# Fitting an antibody to an acyl carrier protein

The target is an acyl carrier protein from Spirosoma, possibly a single domain of it. The site is a helical surface that mixes hydrophobic and acidic side chains, together with neighbouring loops.

Target sequence: MQTVYTHLRYFLTRTFTLKSADIAPGEQLQRDLGLNEWEFLEVVVYLETLFGLTLPDDTLVPVLTVEQLCSLIVSHKPGGIVPLPLMNSRVAA

Starting antibody Fv: VH: QVQLQQPGAELVKPGASVKMSCKASGYTVTDYAMTWVKQRPGQGLEWIGDIDFDNGVTNYNEKFKSKATLTVDTSSSTAYMQLRSLTSEDSAVYYCARNHEKGVFFSGGFDYWGQGTSVTVSS VL: DIVLTQSPVSLAVSLGQRATISCRASESVTRYSVAFLYWYQQKPGQAPKLLIYRGSELYSGIPARFSGSGSRTDFTLTIHPVEADDVATYYCQQSLVFPLTFGGGTKLEIK

The predicted pose of the binder on its target:
């Protein structure tokens, strides 16, 4: 959870000009952080690529919070939360 | 004003290599990926691959992985594509194009295109 | 690879009338209601020009007589009213799944 949350906050602040203080676990990615659908998918794919998994499409809903997205990542990674080597380094380190 | 400048033509011999440039201007190049596209005369468009200007990471169409090498020189805002072991099947126009949306991962369609480099492979 | 099949291969339309071009994908190119489908216009001797992004969004500077619709596997480019300047080949392109792929093109002529 904390590892996923740390990477998520890093990506949001670097990519979308969000301030770290505004990224709280209870904030909805779209409603509260202001991401449109495209930007939301970029966040999802960033985490999927970093942790080597693909979330089922039916888990992607507009009301997801920061914490809920992190929980989805944790629950779909069978071996623990260790970032994969950057084999496709379009994702910023 | 976004511009992508490519040389107009290259005449090359079979078996040789050619390295062509795409010089970008009018935007922050490190915010975007650069795509390369092949179009043979009278035919459709084929995606060759793309490269991130910031870190040089590439994605290749498997069809072109043994044929093309994509590189960038961020200090000159220039992307390069080298084609090796040229045959008549490589005679085509080659475009560079910028992905539409600023982004790390989901670069959208291609909003600015170079005018293309016409490569002719002849004996 | 996702195959994009355009129809018709060519069409001739009178000035002022409607042109309809179809793009069918072998697999969905829509995820989370976001379409990864793009339309381009290419005139002879020129580079392609982006018309429509995300299936239905009009790119900046493109006339409103161009419109895109559809989702998942079935997409349509509509030109209404058709003008002489629209003589070109039109391509769809998907960006959801590597390798990125283009449709085979549809040639529009004025009859």
């Amino acid at each position: 959870m904390q590892t996923v949350y740390t990477h998520l906050r890093y990506f949001l602040t670097r990519t979308f000009t969000l301030k770290s203080a505004d990224i709280a676990p209870g904030e909805q990615l779209q409603r509260d952080l202001g991401l449109n659908e495209w930007e939301f998918l970029e966040v999802v794919v960033y985490l999927e690529t970093l942790f080597g998994l693909t979330l089922p499409d039916d888990t992607l809903v507009p009301v997801l919070t920061v914490e809920q997205l992190c929980s989805l990542i944790v629950s779909h990674k069978p071996g623990g939360i260790v970032p994969l080597p950057l084999m496709n380094s379009r994702v910023a380190a | 004003q976004v511009q992508l400048q490519q040389p107009g033509a290259e005449l090359v011999k079979p078996g040789a290599s050619v390295k062509m440039s795409c010089k970008a201007s009018g935007y922050t190049v490190t915010d975007y990926a650069m795509t390369w596209v092949k179009q043979r005369p009278g035919q459709g468009l084929e995606w060759i691959g793309d490269i991130d200007f910031d870190n040089g990471v590439t994605n290749y169409n498997e069809k072109f992985k043994s044929k093309a090498t994509l590189t960038v020189d961020t200090s000159s805002s220039t992307a390069y594509m080298q084609l090796r072991s040229l045959t008549s099947e490589d005679s085509a126009v080659y475009y560079c194009a910028r992905n539409h949306e600023k982004g790390v991962f989901f670069s959208g369609g291609f909003d600015y295109w170079g005018q293309g480099t016409s490569v002719t492979v002849s004996s | 690879d996702i195959v994009l099949t355009q129809s018709p291969v060519s069409l001739a339309v009178s000035l002022g009338q409607r042109a309809t071009i179809s793009c069918r994908a072998s697999e969905s190119v829509t995820r989370y209601s976001v379409a990864f489908l793009y339309w381009y216009q290419q005139k002879p001797g020129q580079a392609p020009k982006l018309l429509i992004y995300r299936g239905s969004e009009l790119y900046s500077g493109i006339p409103a007589r161009f419109s895109g619709s559809g989702s998942r596997t079935d997409f349509t480019l509509t030109i209404h009213p058709v003008e002489a300047d629209d003589v070109a080949t039109y391509y769809c392109q998907q960006s959801l799944v590597f390798p990125l792929t283009f449709g085979g093109g549809t040639k529009l002529e004025i009859k």

Numbering is sequential along each chain and follows no antibody scheme. All structures and outcomes here are computed predictions, and none has been tested by experiment.

At the start, heavy-chain CDR-H3 and light-chain CDR-L1 meet the helix bearing target Trp38 and Leu41, while CDR-H2 reaches target Asn88 and Arg90. Each round makes one mutation in the reference, the best design so far.

## Around target Trp38

Problem 1. What does heavy-chain Gly108Arg do in CDR-H3?

Solution. The mutation is predicted to be strongly deleterious, and glycine stays. Gly108 only grazes target Trp38, and with arginine the antibody has no reliable placement. There may be too little room for a long, charged side chain, or the loop may need glycine's flexibility.

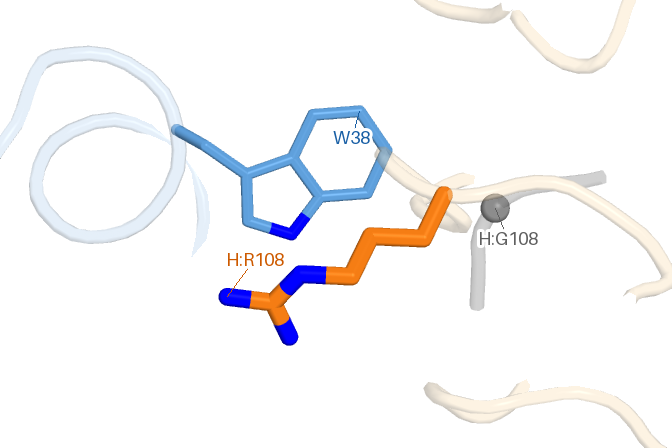
Heavy-chain Gly108Arg is overlaid on the reference pose near target Trp38, with the old side chain gray, the new one orange and the target blue. These views use one predicted model apiece and draw its polar contacts as dashes; the text goes by what most predictions agree on, which may be fewer bonds.

Problem 2. How does light-chain Arg54Gly in CDR-L2 fare?

Solution. Predicted affinity is much lower, so the reference stands. Arg54 lies against target Trp38, whereas the glycine variant yields no trustworthy complex. Arginine's flat, cationic tip suits an indole ring, and losing that cover is a plausible cause.

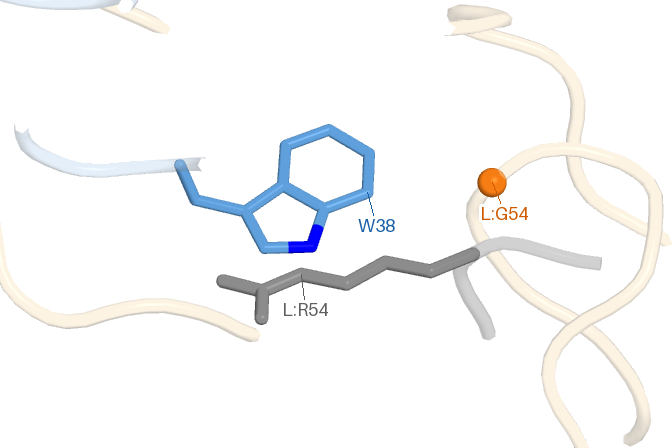
Light-chain Arg54Gly is shown beside target Trp38.

## CDR-L3 and the tip of CDR-H3

Problem 3. What follows from light-chain Leu96Phe in CDR-L3?

Solution. It is predicted to be beneficial and enters the reference. Leu96 has no lasting contact with the target, while Phe96 brushes target Leu86. The larger ring may fill space beside this loop, but so light a touch does not fully explain the gain.

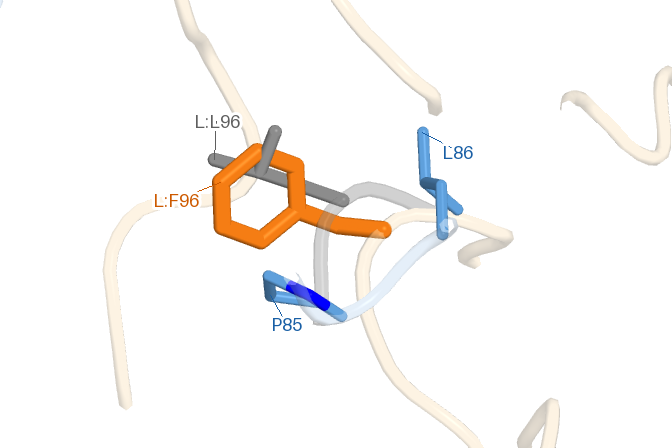
Light-chain Leu96Phe appears with target Pro85 and Leu86.

Problem 4. How does heavy-chain Phe105Tyr in CDR-H3 compare?

Solution. The mutation is predicted to be neutral and is not kept. Phe105 nestles among target Phe11, Val45, Tyr46 and Val91, with a backbone hydrogen bond to target Glu42. Tyrosine retains only the Phe11 and Tyr46 contacts, while light-chain Tyr32 gains packing against target Leu41. These changes may offset each other.

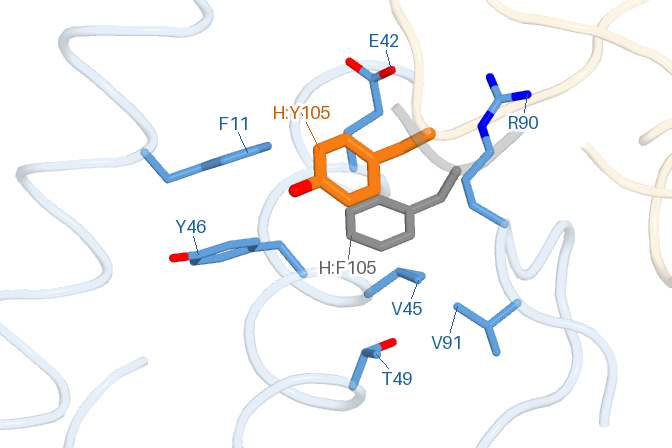
Heavy-chain Phe105Tyr is drawn among target Phe11, Glu42, Val45, Tyr46 and Val91.

Problem 5. What about heavy-chain Phe105Pro?

Solution. Proline is predicted to destabilize the complex severely, and Phe105 remains. The modelled arrangement becomes uncertain. Proline restricts the backbone, lacks an amide hydrogen and has little reach, so it probably sacrifices both the bond to target Glu42 and much of phenylalanine's hydrophobic packing.

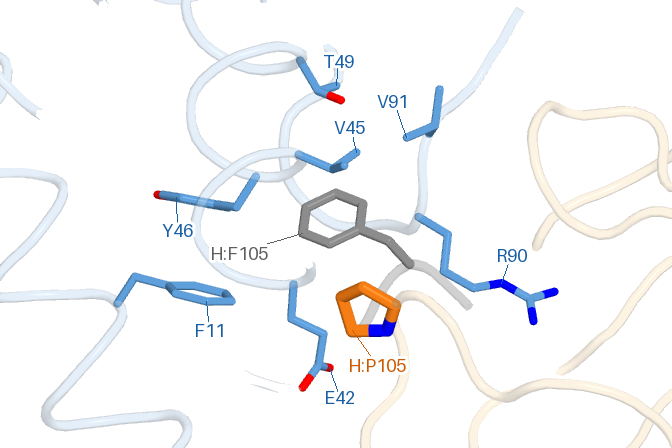
Heavy-chain Phe105Pro is shown with target Phe11, Glu42, Val45 and Tyr46.

Problem 6. What is the effect of light-chain Phe98Ala in CDR-L3?

Solution. Predicted affinity is about the same, and the reference is unchanged. Phe98 rests on target Asn88, while alanine finds no steady partner. Target Arg90 also loses its salt bridge with heavy-chain Asp50 and its hydrogen bond with heavy-chain Ser107. These contacts appear dispensable in this setting.

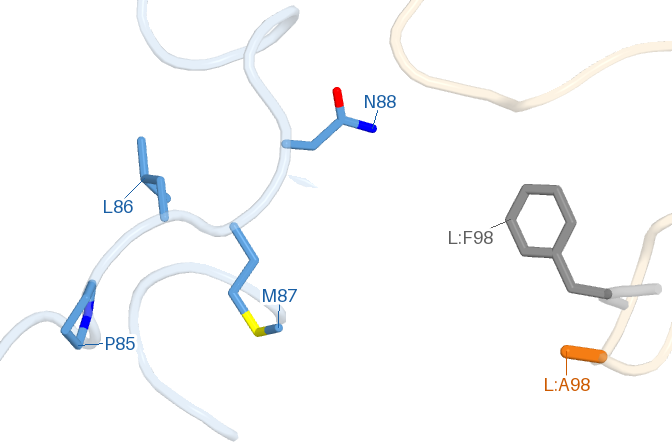
Light-chain Phe98Ala appears beside target Pro85, Leu86, Met87 and Asn88.

## CDR-L1 and CDR-H2

Problem 7. How does light-chain Arg31His in CDR-L1 fare?

Solution. It is far inferior by the score and is dropped. Arg31 forms salt bridges with target Glu48 and Asp57, hydrogen-bonds to the backbone of target Leu55 and lies along target Leu41. The histidine variant cannot be positioned with confidence. Shorter and mostly uncharged, histidine is unlikely to span these acidic partners.

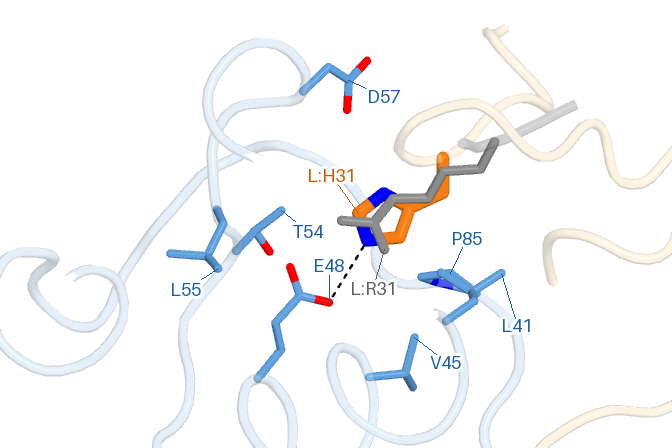
Light-chain Arg31His is drawn with target Leu41, Glu48, Leu55 and Asp57.

Problem 8. What does light-chain Tyr32His do at the next position?

Solution. Predicted affinity is far lower, so tyrosine stays. Tyr32 hydrogen-bonds to target Gln30 and fits among target Gln30, Glu37, Phe40, Leu60, Val61 and Pro62. No dependable pose emerges with histidine, whose smaller, more polar ring probably fills this largely hydrophobic patch poorly.

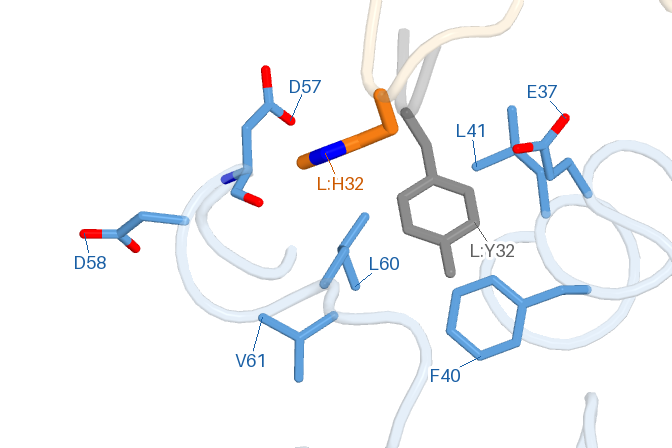
Light-chain Tyr32His is overlaid on the reference pose near target Glu37, Phe40, Leu60 and Val61.

Problem 9. How does light-chain Tyr32Arg compare?

Solution. Arginine is predicted to be strongly deleterious and is not kept. Its contacts cannot be read because the complex is uncertain. Although target acids lie nearby, a flexible cation seems a poor substitute for the ring against target Phe40, Leu60 and Val61.

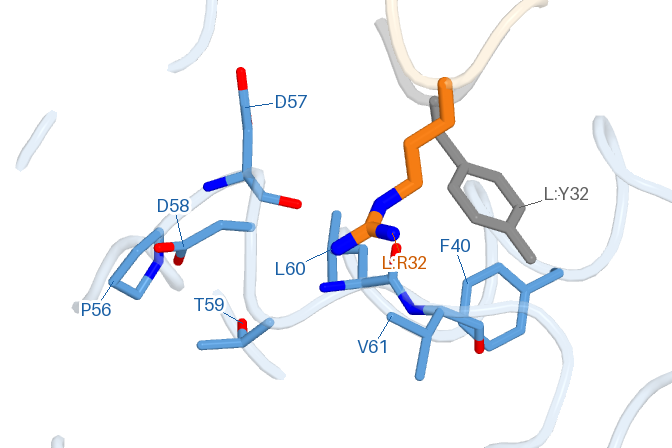
Light-chain Tyr32Arg is overlaid on the reference pose near target Phe40, Asp57, Leu60 and Val61.

Problem 10. What follows from heavy-chain Val57Asn in CDR-H2?

Solution. The change is predicted to be neutral, and valine remains. In the current reference, Val57 has no persistent target contact. Asparagine meets target Ser89, and heavy-chain Asp52 comes to rest on target Arg90. Added contacts along this loop evidently need not improve a design.

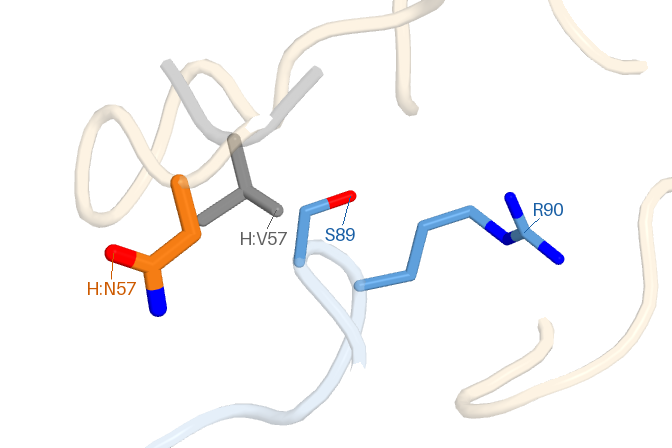
Heavy-chain Val57Asn appears with target Ser89 and Arg90.

Problem 11. What is the effect of light-chain Arg31Lys?

Solution. Lysine is predicted to destabilize the complex greatly, so Arg31 stays. The charge is preserved, yet no convincing pose results. This suggests that shape matters too: arginine's broad guanidinium group can engage target Glu48, Asp57 and the Leu55 backbone in directions that lysine's single amino group may not cover.

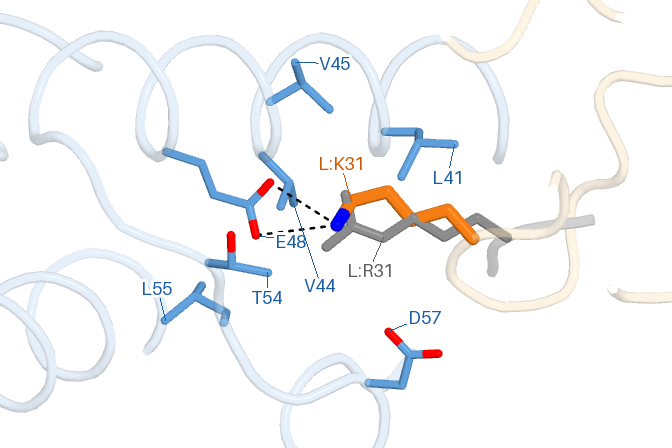
Light-chain Arg31Lys is shown with target Leu41, Glu48, Leu55 and Asp57.

Problem 12. How does light-chain Phe36Asp in CDR-L1 fare?

Solution. By the score it is far inferior, and the reference stands. Phe36 sits against target Trp38, Leu41 and Leu86, while the aspartate variant has no secure placement. Replacing the ring with a charge likely removes packing and makes this hydrophobic patch costly to bury.

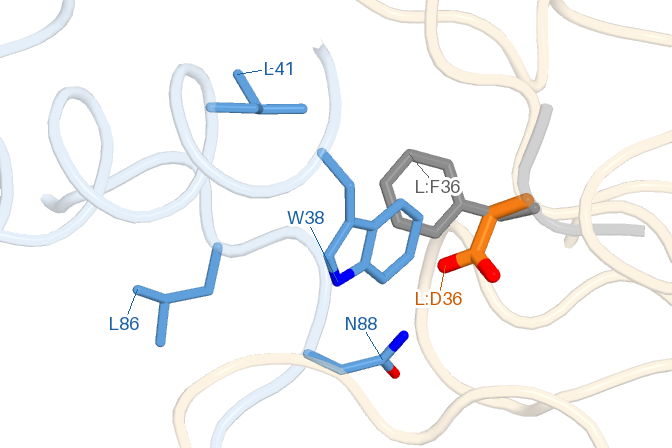
Light-chain Phe36Asp is drawn near target Trp38, Leu41 and Leu86.

Problem 13. What about light-chain Tyr32Gln?

Solution. The mutation is predicted to be highly deleterious and is discarded. Glutamine could in principle replace tyrosine's hydrogen bond to target Gln30, but the modelled complex is unreliable. Together with histidine and arginine, it suggests that polar groups cannot stand in for tyrosine's broad ring.

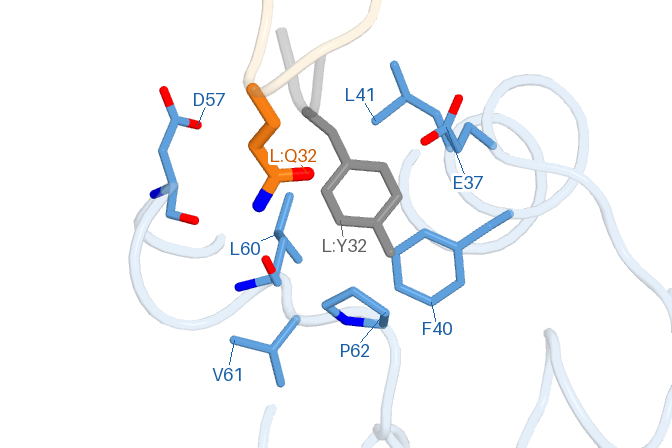
Light-chain Tyr32Gln is overlaid on the reference pose near target Phe40, Leu60, Val61 and Pro62.

## The helix face from target Trp38 to Tyr46

Problem 14. What does heavy-chain Val104Ser do in CDR-H3?

Solution. Predicted affinity is higher, and Ser104 joins light-chain Phe96 in the reference. Val104 touches target Phe11 and bonds through its backbone to target Glu42. Serine instead hydrogen-bonds to target Trp38 and Glu42, and its backbone bonds to target Arg90. Arg90 trades its salt bridge with heavy-chain Asp50 for one with heavy-chain Asp52 and loses its bond to heavy-chain Ser107. A small hydroxyl seems well suited to the indole and carboxylate here, though the rearrangement may also contribute.

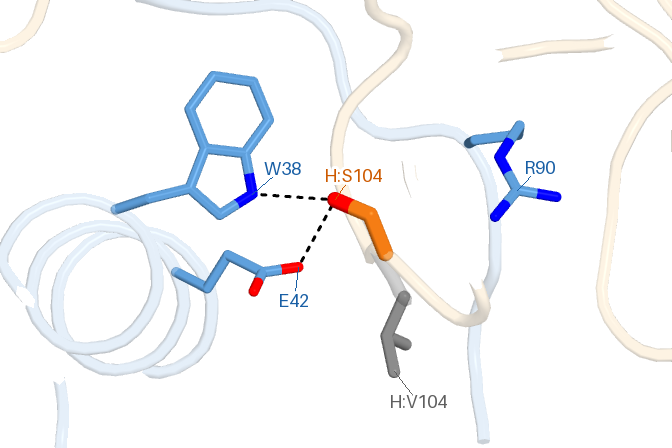
Heavy-chain Val104Ser is shown with target Trp38, Glu42 and Arg90, with the earlier binder laid onto the new pose.

Problem 15. How does heavy-chain Phe106Leu in CDR-H3 compare?

Solution. It is about level by the score, so Phe106 stays. Both side chains cover target Trp38, Leu41, Glu42 and Val45. With leucine, contact with target Met87 disappears, the pose shifts and light-chain Tyr32 picks up target Leu41. Hydrophobic bulk may matter more here than aromaticity.

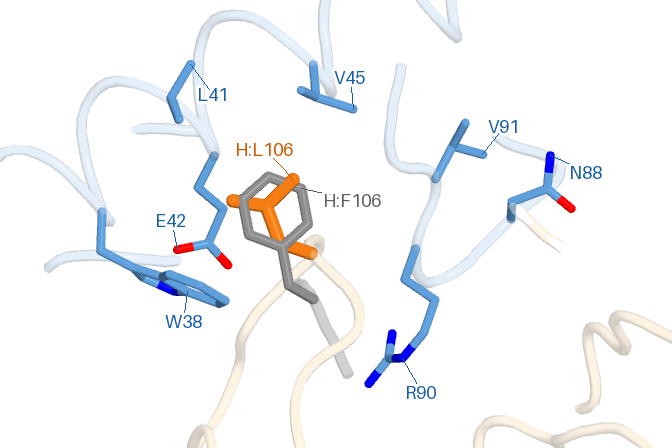
Heavy-chain Phe106Leu appears with target Trp38, Leu41, Glu42 and Val45.

Problem 16. What follows from light-chain Phe36Tyr?

Solution. Predicted affinity is much lower, and phenylalanine is retained. Phe36 now contacts target Trp38, Leu41 and Met87, and adding a hydroxyl leaves the antibody's position in doubt. The oxygen may be crowded or buried without a partner. As with aspartate, polarity seems unwelcome here.

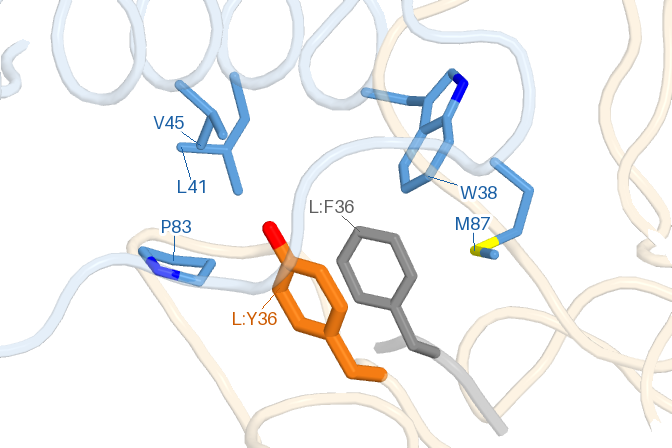
Light-chain Phe36Tyr is drawn beside target Trp38, Leu41 and Met87.

Problem 17. What is the effect of heavy-chain Phe105Ile?

Solution. Isoleucine is predicted to stabilize the complex and is carried forward. Like Phe105 in the reference, it contacts target Phe11, Glu42, Val45, Tyr46 and Val91, and its backbone bonds to target Glu42 and the Arg90 backbone. Contact with target Ser89 is lost, as is the salt bridge between heavy-chain Asp52 and target Arg90. The contacts alone do not explain the gain, although a compact, branched side chain may fit more comfortably.

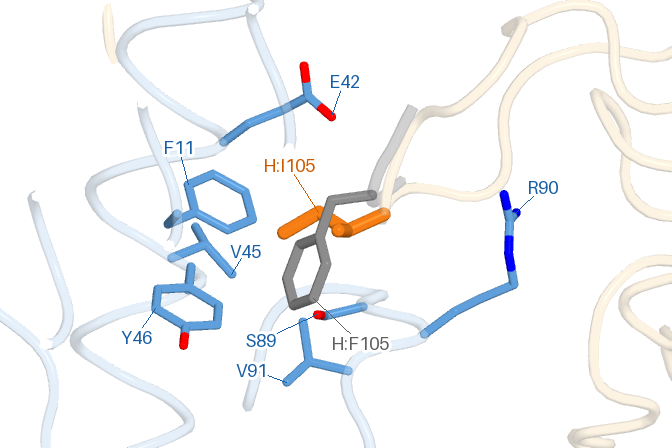
Heavy-chain Phe105Ile is shown among target Phe11, Glu42, Val45, Tyr46, Arg90 and Val91.

## The whole interface

The best design combines light-chain Leu96Phe with heavy-chain Val104Ser and Phe105Ile. It is far superior to the start by the score, and its interface is predicted with moderate confidence. Light-chain Phe96 now lies against target Met87 and shares a backbone hydrogen bond with target Asn88.

Best design: VH: QVQLQQPGAELVKPGASVKMSCKASGYTVTDYAMTWVKQRPGQGLEWIGDIDFDNGVTNYNEKFKSKATLTVDTSSSTAYMQLRSLTSEDSAVYYCARNHEKGSIFSGGFDYWGQGTSVTVSS VL: DIVLTQSPVSLAVSLGQRATISCRASESVTRYSVAFLYWYQQKPGQAPKLLIYRGSELYSGIPARFSGSGSRTDFTLTIHPVEADDVATYYCQQSFVFPLTFGGGTKLEIK

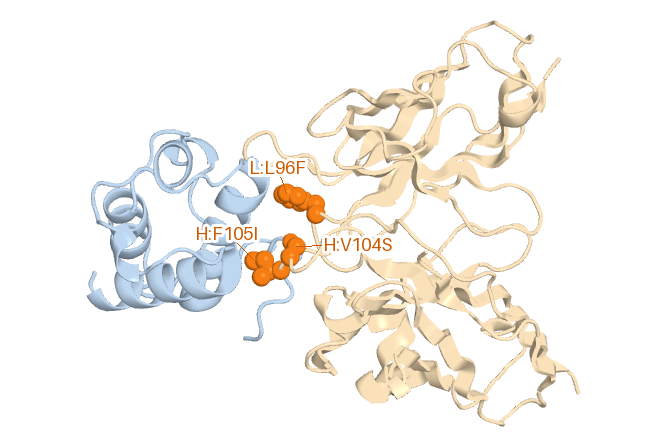
The whole complex is shown with the target pale blue, the antibody pale orange and the mutated side chains as orange spheres.

The predictions favor a binder that covers the hydrophobic helix face around target Trp38, Leu41 and Val45 while pairing with the polar groups beside it. On the light chain, that means Arg31 for target Glu48 and Asp57, Tyr32 for the patch around target Phe40, nonpolar Phe36 over target Trp38 and Leu41, and Arg54 against Trp38. Phenylalanine is preferred to leucine at light-chain position 96.

On the heavy chain, they favor a small hydrogen-bonding serine at 104, isoleucine at 105 with its backbone free to bond, and a hydrophobic phenylalanine or leucine at 106. Heavy-chain position 57 and light-chain position 98 tolerate the mutations tried.

The changes to avoid are proline at heavy-chain 105, arginine in place of heavy-chain Gly108, removal of the light-chain Arg54 side chain, and polar replacements for the CDR-L1 rings. Even mutations that look conservative, such as light-chain Arg31Lys and Phe36Tyr, carry a large predicted cost.